Mutations at the interface of a minibinder against a Hyphomicrobiales protein

The target was the gamma-butyrobetaine hydroxylase-like N-terminal domain-containing protein from Hyphomicrobiales: MTALAHALSFDPAVIPDEVRLDARREALMVTWADGRRARFPADTLRLACRCAWCTRARVEGRIPDAFPGIALTGVAMVADYALNLSFSDGHERGIYPFSYLLALAGEPAEHTP

The starting design was a minibinder of 72 residues: SMKEFLKELLLKAKKDKSFIDEALKKIDLKNMSEEDLEKNIDVLDIFQFLPQIESEKEYIKLVDKAIDILEN

Predicted complex (target, then binder):
């Protein structure tokens, strides 16, 4: 038992142990070193895109409520910081820092606002 | 040029992480021309995620990646 574990306050490992697409490319499957596992539906990831284009569109109220039927068409590493995700709507600009993915895994699924 | 402007912001944000909020204001995505947005989209994307990086080591690596993109 280490002092870090005793403190119950530590940064979880932000770099995933495993990243993969499910067989139908409808979700990203992520496993972290601390044993946490998450399934991110493609729709959820597409709505959560924080690229500059989506950020500008969001401020202007131009982001749709949902992306029905969207699939992941590509996953690539961006150095050791993030994933670049590509979607079936042709959007390829999504960069998802590993800390952002970890935060998304911890967020409630229910609407708050 | 827009590339030189963005590089200067990144160099300042590398030395002082608290500068990133000011850098984002100076970039002013809402009012950026479509041409500048499209030409610099990769670096601008990185700027959007920098405030979300809690690890200083990861922050510096991402800033260096953005500078590398501007230089190549």

The site on the target combined a helix bearing Ala52, Trp53, Thr55, Arg56 and Val59 with the loop residues Arg50, Cys51 and Arg93. It extended over the strand residues Tyr81, Ile95 and Pro97 to the helical Ser99 and Tyr100, so it offered both hydrophobic surface and positive charge. The binder faced it with helices 3 and 4 and the adjoining loops. All structures and effects on binding described here were computed from models of the complex, and none was measured.

The binder mutant Asp42→Trp/Phe49→Trp was predicted to be less able to bind than the starting design. In helix 3, Asp42 had formed a salt bridge with target Arg93, and Phe49 had rested on target Arg50, Ile95 and Pro97. The mutant could not be placed reliably, so lost charge and excess bulk both remained possible causes.

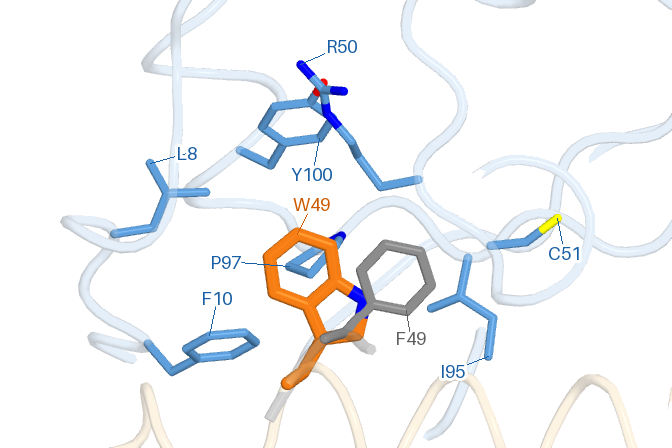
Phe49→Trp near target Arg50, Ile95 and Pro97, with the old side chain gray, the new one orange and target residues blue. These views use one predicted model apiece and draw its polar contacts as dashes; the discussion ignores those that don't recur across predictions.

Predicted affinity after Lys30→Leu/Lys57→Leu was reduced. The binder's loop residue Lys30 had touched target Val59, while Lys57 in helix 4 had no lasting partner on the target. No dependable complex emerged, and those sparse contacts did not explain the loss.

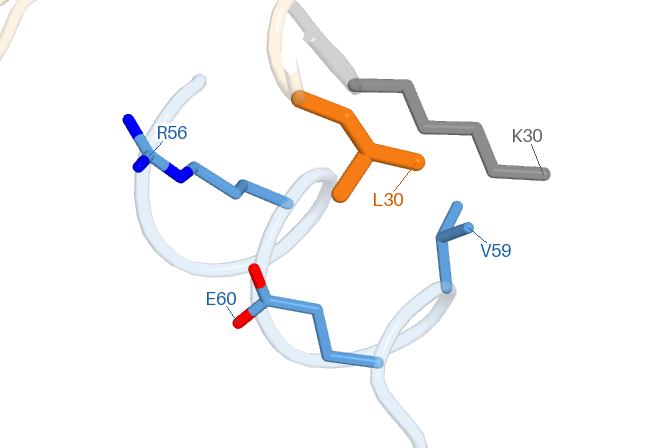
Lys30→Leu beside target Arg56, Val59 and Glu60.

Against the starting design, Asp45→Met sharply lowered predicted affinity. From helix 3, the aspartate had touched target Cys51, hydrogen-bonded to the backbone of target Ala52 and paired with target Arg93. Methionine has no carboxylate to supply those polar interactions, which may be why the mutant had no well-defined binding mode.

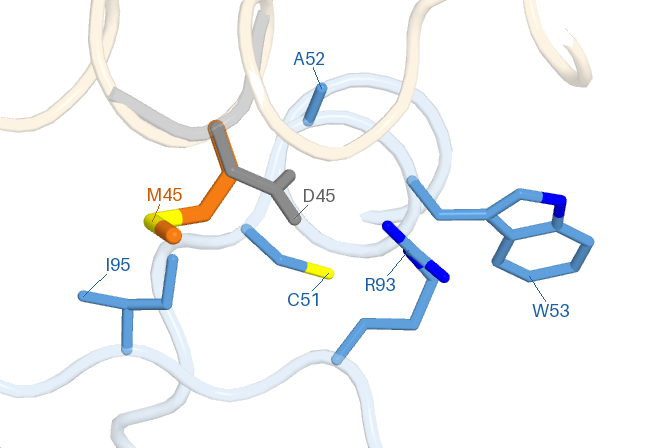
Asp45→Met laid onto the earlier design's pose, with target Cys51, Ala52 and Arg93.

Once Gln48→Ala was introduced, the modelled interaction weakened greatly. This helix 3 glutamine had lain against target Arg50, Ala52 and Thr55, and without it the binder's placement became uncertain. A methyl group was probably too short to cover that surface.

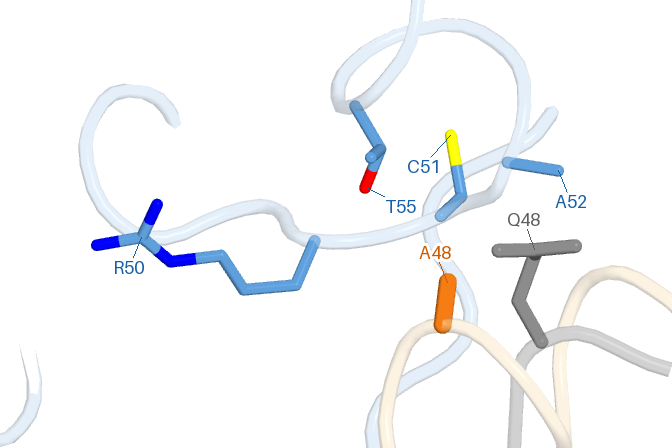
Gln48→Ala with target Arg50, Cys51, Ala52 and Thr55.

With Gln52→Thr/Lys57→Val, the binder was expected to bind about as strongly as before, and the pair was not kept. Gln52 in helix 3 had made a backbone hydrogen bond to target Ser99 and leaned on target Tyr100, whereas threonine only grazed target Pro97 and Ser99. Binder position 57 had no steady contact with either side chain. The glutamine's contacts therefore seemed dispensable in this combination.

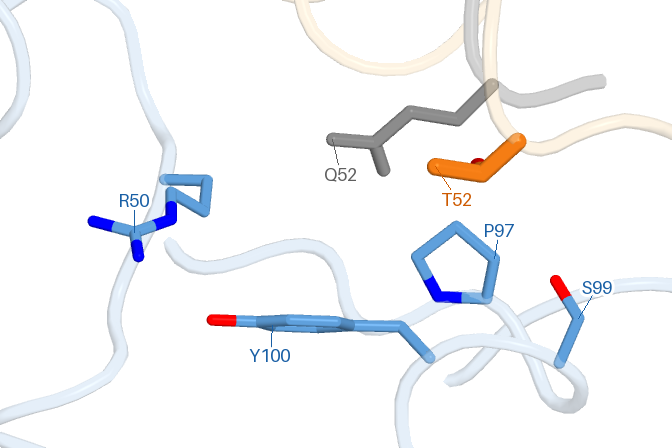
Gln52→Thr near target Pro97, Ser99 and Tyr100.

Under Asp42→Thr, the computed interface became weaker, with no convincing arrangement of the two chains. Threonine is small but neutral and cannot keep the salt bridge to target Arg93. This suggested that charge mattered at this helix 3 position, quite apart from the bulk of the earlier tryptophan.

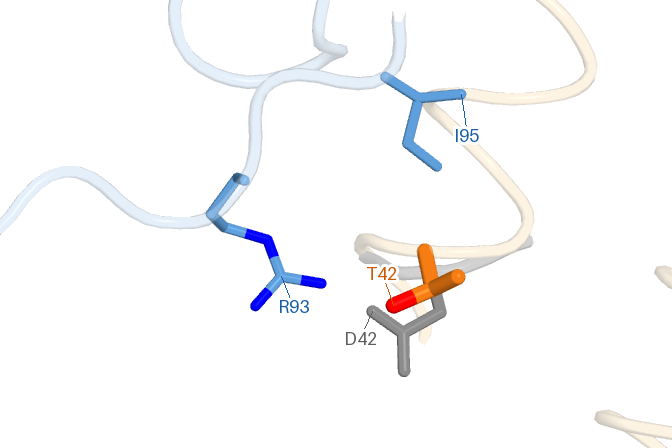
Asp42→Thr laid onto the earlier design's pose, with target Arg93 and Ile95.

The Glu34→Leu/Asp45→Glu mutant was predicted to be far less able to bind, and its position on the target was unresolved. The first mutation removed the helix 3 salt bridge to target Arg56. The second kept the charge facing target Ala52 and Arg93 but lengthened the side chain by a methylene, perhaps spoiling the hydrogen-bond geometry. The two effects could not be separated.

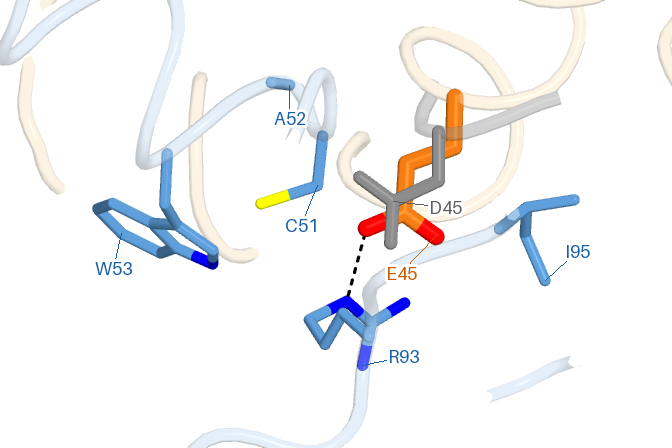
Asp45→Glu among target Cys51, Ala52, Trp53 and Arg93.

Predicted affinity after Lys30→Thr was essentially unchanged. Threonine met target Val59 from the binder's loop just as lysine had, so that contact apparently needed neither length nor positive charge. The starting sequence remained the best design so far.

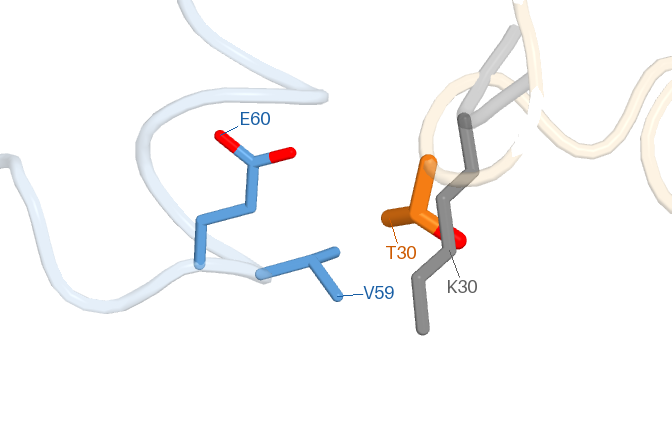
Lys30→Thr beside target Val59 and Glu60.

Relative to that baseline, Leu37→Phe raised predicted affinity substantially and was carried forward. The helix 3 leucine had reached only target Trp53, while phenylalanine spanned target Ala52, Trp53 and Arg56. A broad, flat ring probably suited a surface made of tryptophan and arginine. Elsewhere, binder Leu29 shifted its packing from target Ala52 to Arg56, and binder Glu54 came against target Ser99.

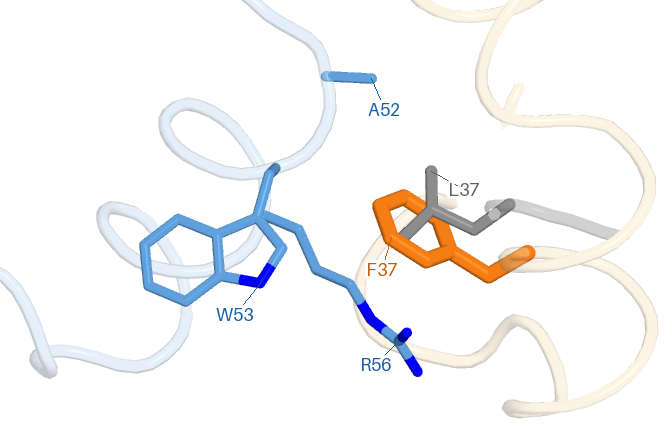
Leu37→Phe with target Ala52, Trp53 and Arg56.

When Glu58→Ile was added, the modelled interaction strengthened, and this mutation was kept too. In the Phe37 design, the helix 4 glutamate had packed against target Tyr81 with its charge close to target Asp80. Isoleucine preserved the tyrosine contact and presumably relieved the repulsion. The gain came despite binder Lys30 losing touch with target Val59.

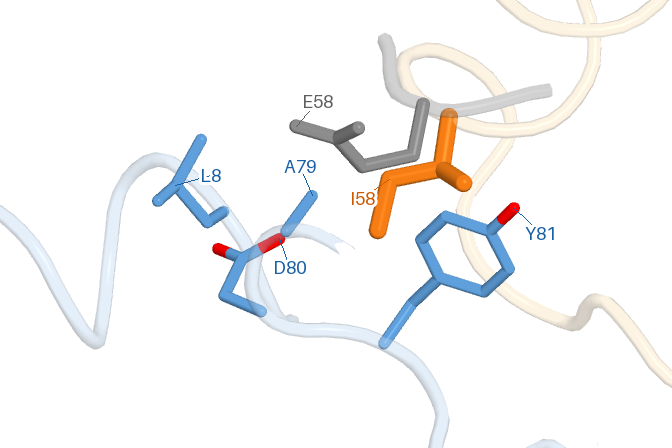
Glu58→Ile near target Asp80 and Tyr81.

Carrying Ile41→Lys, the binder was expected to bind less strongly than the best design so far. Both side chains reached from helix 3 to lie against target Arg93, but lysine brought its own positive charge near the arginine. Since the packing survived, repulsion was the likely cost.

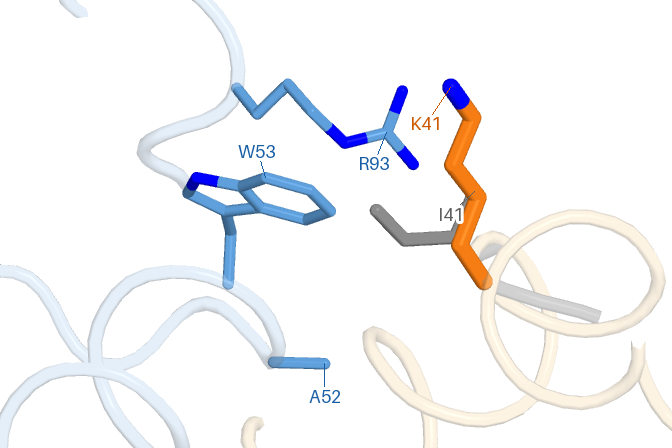
Ile41→Lys with target Ala52, Trp53 and Arg93.

Under Leu62→Ala, the predicted interface became much weaker. Leucine in helix 4 had rested on target Tyr81, while alanine made no consistent contact. The size of the loss suggested that covering this ring was an important anchor for the helix.

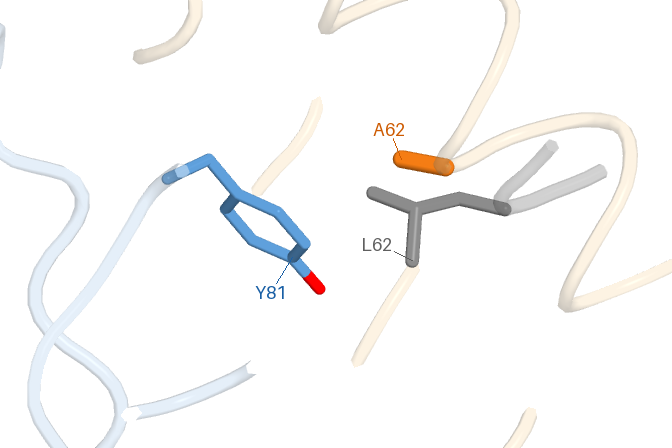
Leu62→Ala beside target Tyr81.

Phe37→Asp/Phe49→Tyr was predicted to leave the binder far less able to bind, and it gave no trustworthy complex. In the best design so far, Phe37 covered target Ala52, Trp53 and Arg56, and Phe49 sat on target Cys51 and Ile95. Both mutations put polar groups into these helix 3 packing positions. Losing the ring at 37 was a plausible cause, although the tyrosine hydroxyl may have contributed.

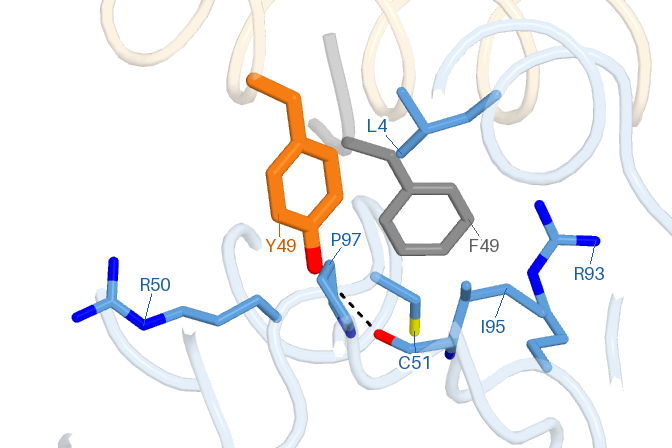
Phe49→Tyr among target Arg50, Cys51, Ile95 and Pro97.

Computed affinity after Leu29→Lys/Gln52→Asn was greatly reduced. The binder's loop leucine had packed against target Thr55 and Arg56, with a backbone hydrogen bond to the latter, and lysine held none of this. Asparagine kept the glutamine's contacts with target Pro97, Ser99 and Tyr100 and added a hydrogen bond to target Arg50. Binder Gln48 and Phe49 also lost their packing against target Ala52 and Cys51, respectively. The pattern pointed toward the lysine, though it was not tested alone.

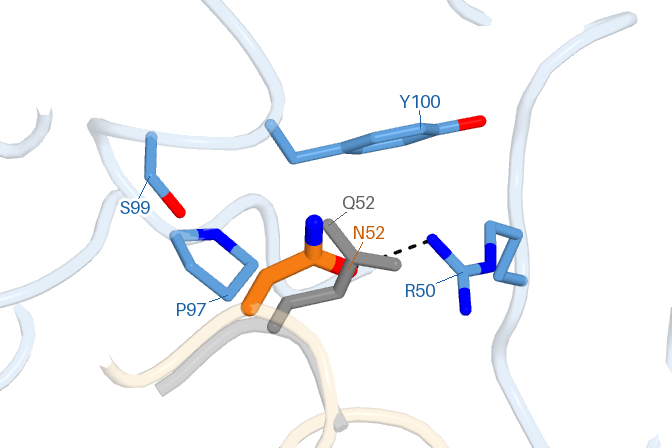
Gln52→Asn with target Arg50, Pro97, Ser99 and Tyr100.

Compared with the best design so far, Leu29→Phe/Phe49→Ile raised predicted affinity, and both mutations were retained. Phe29 kept the leucine's contacts and also reached target Ala52. Ile49 lay on target Ile95 and Pro97, where the ring had met Cys51 and Ile95. Binder Gln48 traded packing on target Ala52 for packing on target Arg50 and a hydrogen bond to its backbone. A closer hydrophobic fit at either mutated position could have produced the gain.

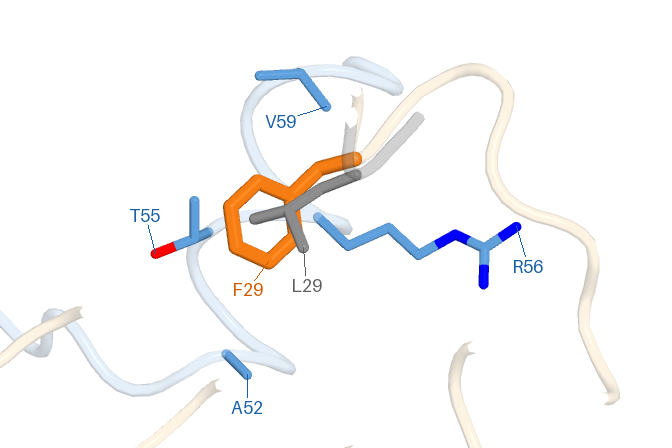
Leu29→Phe near target Ala52, Thr55 and Arg56.

Once Glu54→Asp was introduced, the modelled interaction persisted almost unaltered, and the mutation was not adopted. The binder's loop glutamate had rested on target Ser99, whereas the shorter aspartate merely brushed target Val14 and Ser99. Close packing there seemed to contribute little.

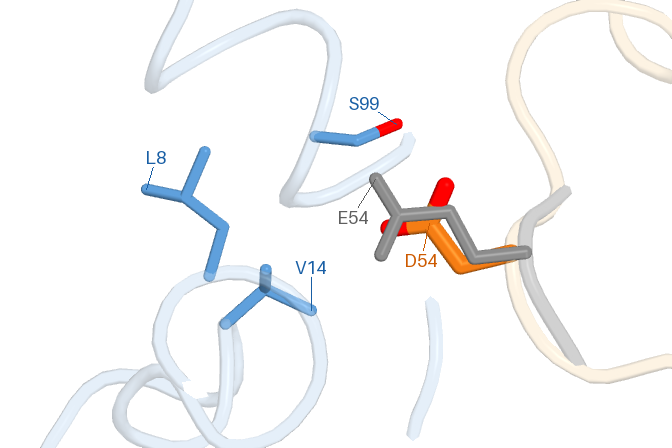
Glu54→Asp beside target Val14 and Ser99.

With Leu62→Pro, the binder was expected to bind less strongly. Proline still touched target Tyr81, and binder Lys61 gained a salt bridge to target Asp80, while binder Glu54 lost its packing against target Ser99. Proline probably covered the tyrosine less well than leucine and, lacking a backbone amide hydrogen, may also have strained helix 4.

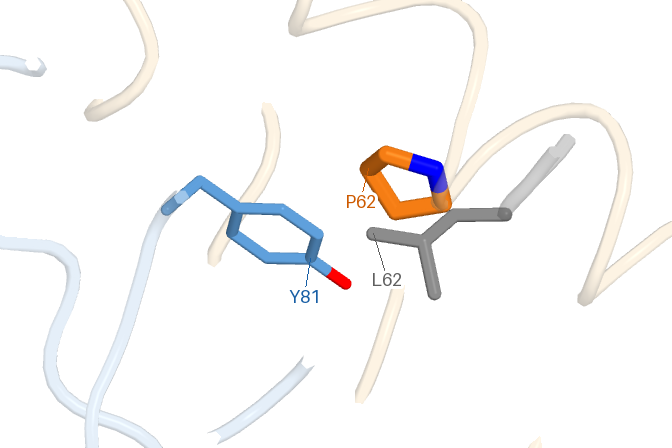
Leu62→Pro beside target Tyr81.

Under Asp45→Ala, the computed interface became far weaker. The hydrogen bond to the backbone of target Ala52 and the salt bridge to target Arg93 gave way to a glancing contact with Ala52. Because a small replacement fared poorly just as methionine had, the missing carboxylate was a likelier explanation than crowding.

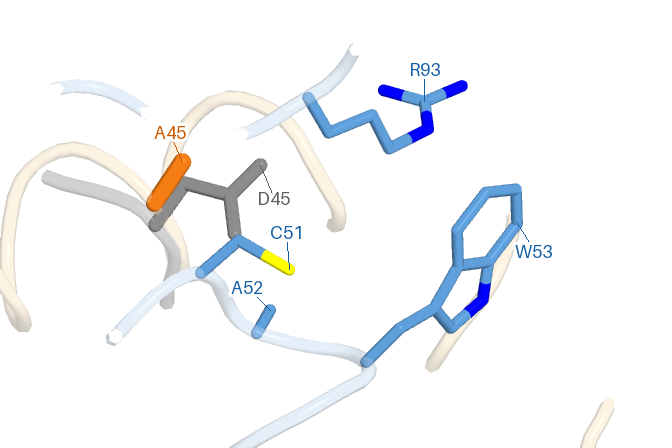
Asp45→Ala with target Cys51, Ala52, Trp53 and Arg93.

The best design overall carried Leu29→Phe/Leu37→Phe/Phe49→Ile/Glu58→Ile. Its interface was modelled with confidence, and it was predicted to bind far better than the starting design.

Its sequence was: SMKEFLKELLLKAKKDKSFIDEALKKIDFKNMSEEDFEKNIDVLDIFQILPQIESEKIYIKLVDKAIDILEN

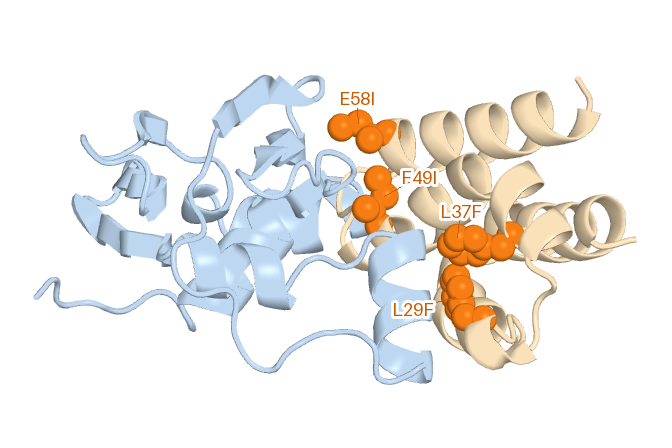
The whole final complex, with the target pale blue, the binder pale orange and the side chains that differ from the start as orange spheres.

The predictions favored hydrophobic packing around a precise polar core. Against the target helix bearing Ala52, Trp53, Thr55 and Arg56, they preferred phenylalanine at binder position 37. Phenylalanine at binder position 29 and isoleucine at 49, the latter over target Ile95 and Pro97, were favored as a pair. Target Tyr81 was best served by sizeable aliphatic side chains, binder Ile58 and Leu62. In the polar core, the models favored binder Asp42 and Asp45 facing target Arg93, an uncharged Ile41 beside them, and Gln48 against target Arg50 and Thr55. Binder Glu34 kept its salt bridge to target Arg56, though its contribution was never isolated.

Binder positions 30, 52 and 54 tolerated threonine, threonine and aspartate, respectively, without predicted gain. The predictions argued against positive charge beside target Arg93, negative charge beside target Asp80, alanine at binder position 48 or 62, proline at 62, and replacing Asp45. With less certainty, since the evidence came from double mutants, they also disfavored charged side chains at binder positions 29 and 37.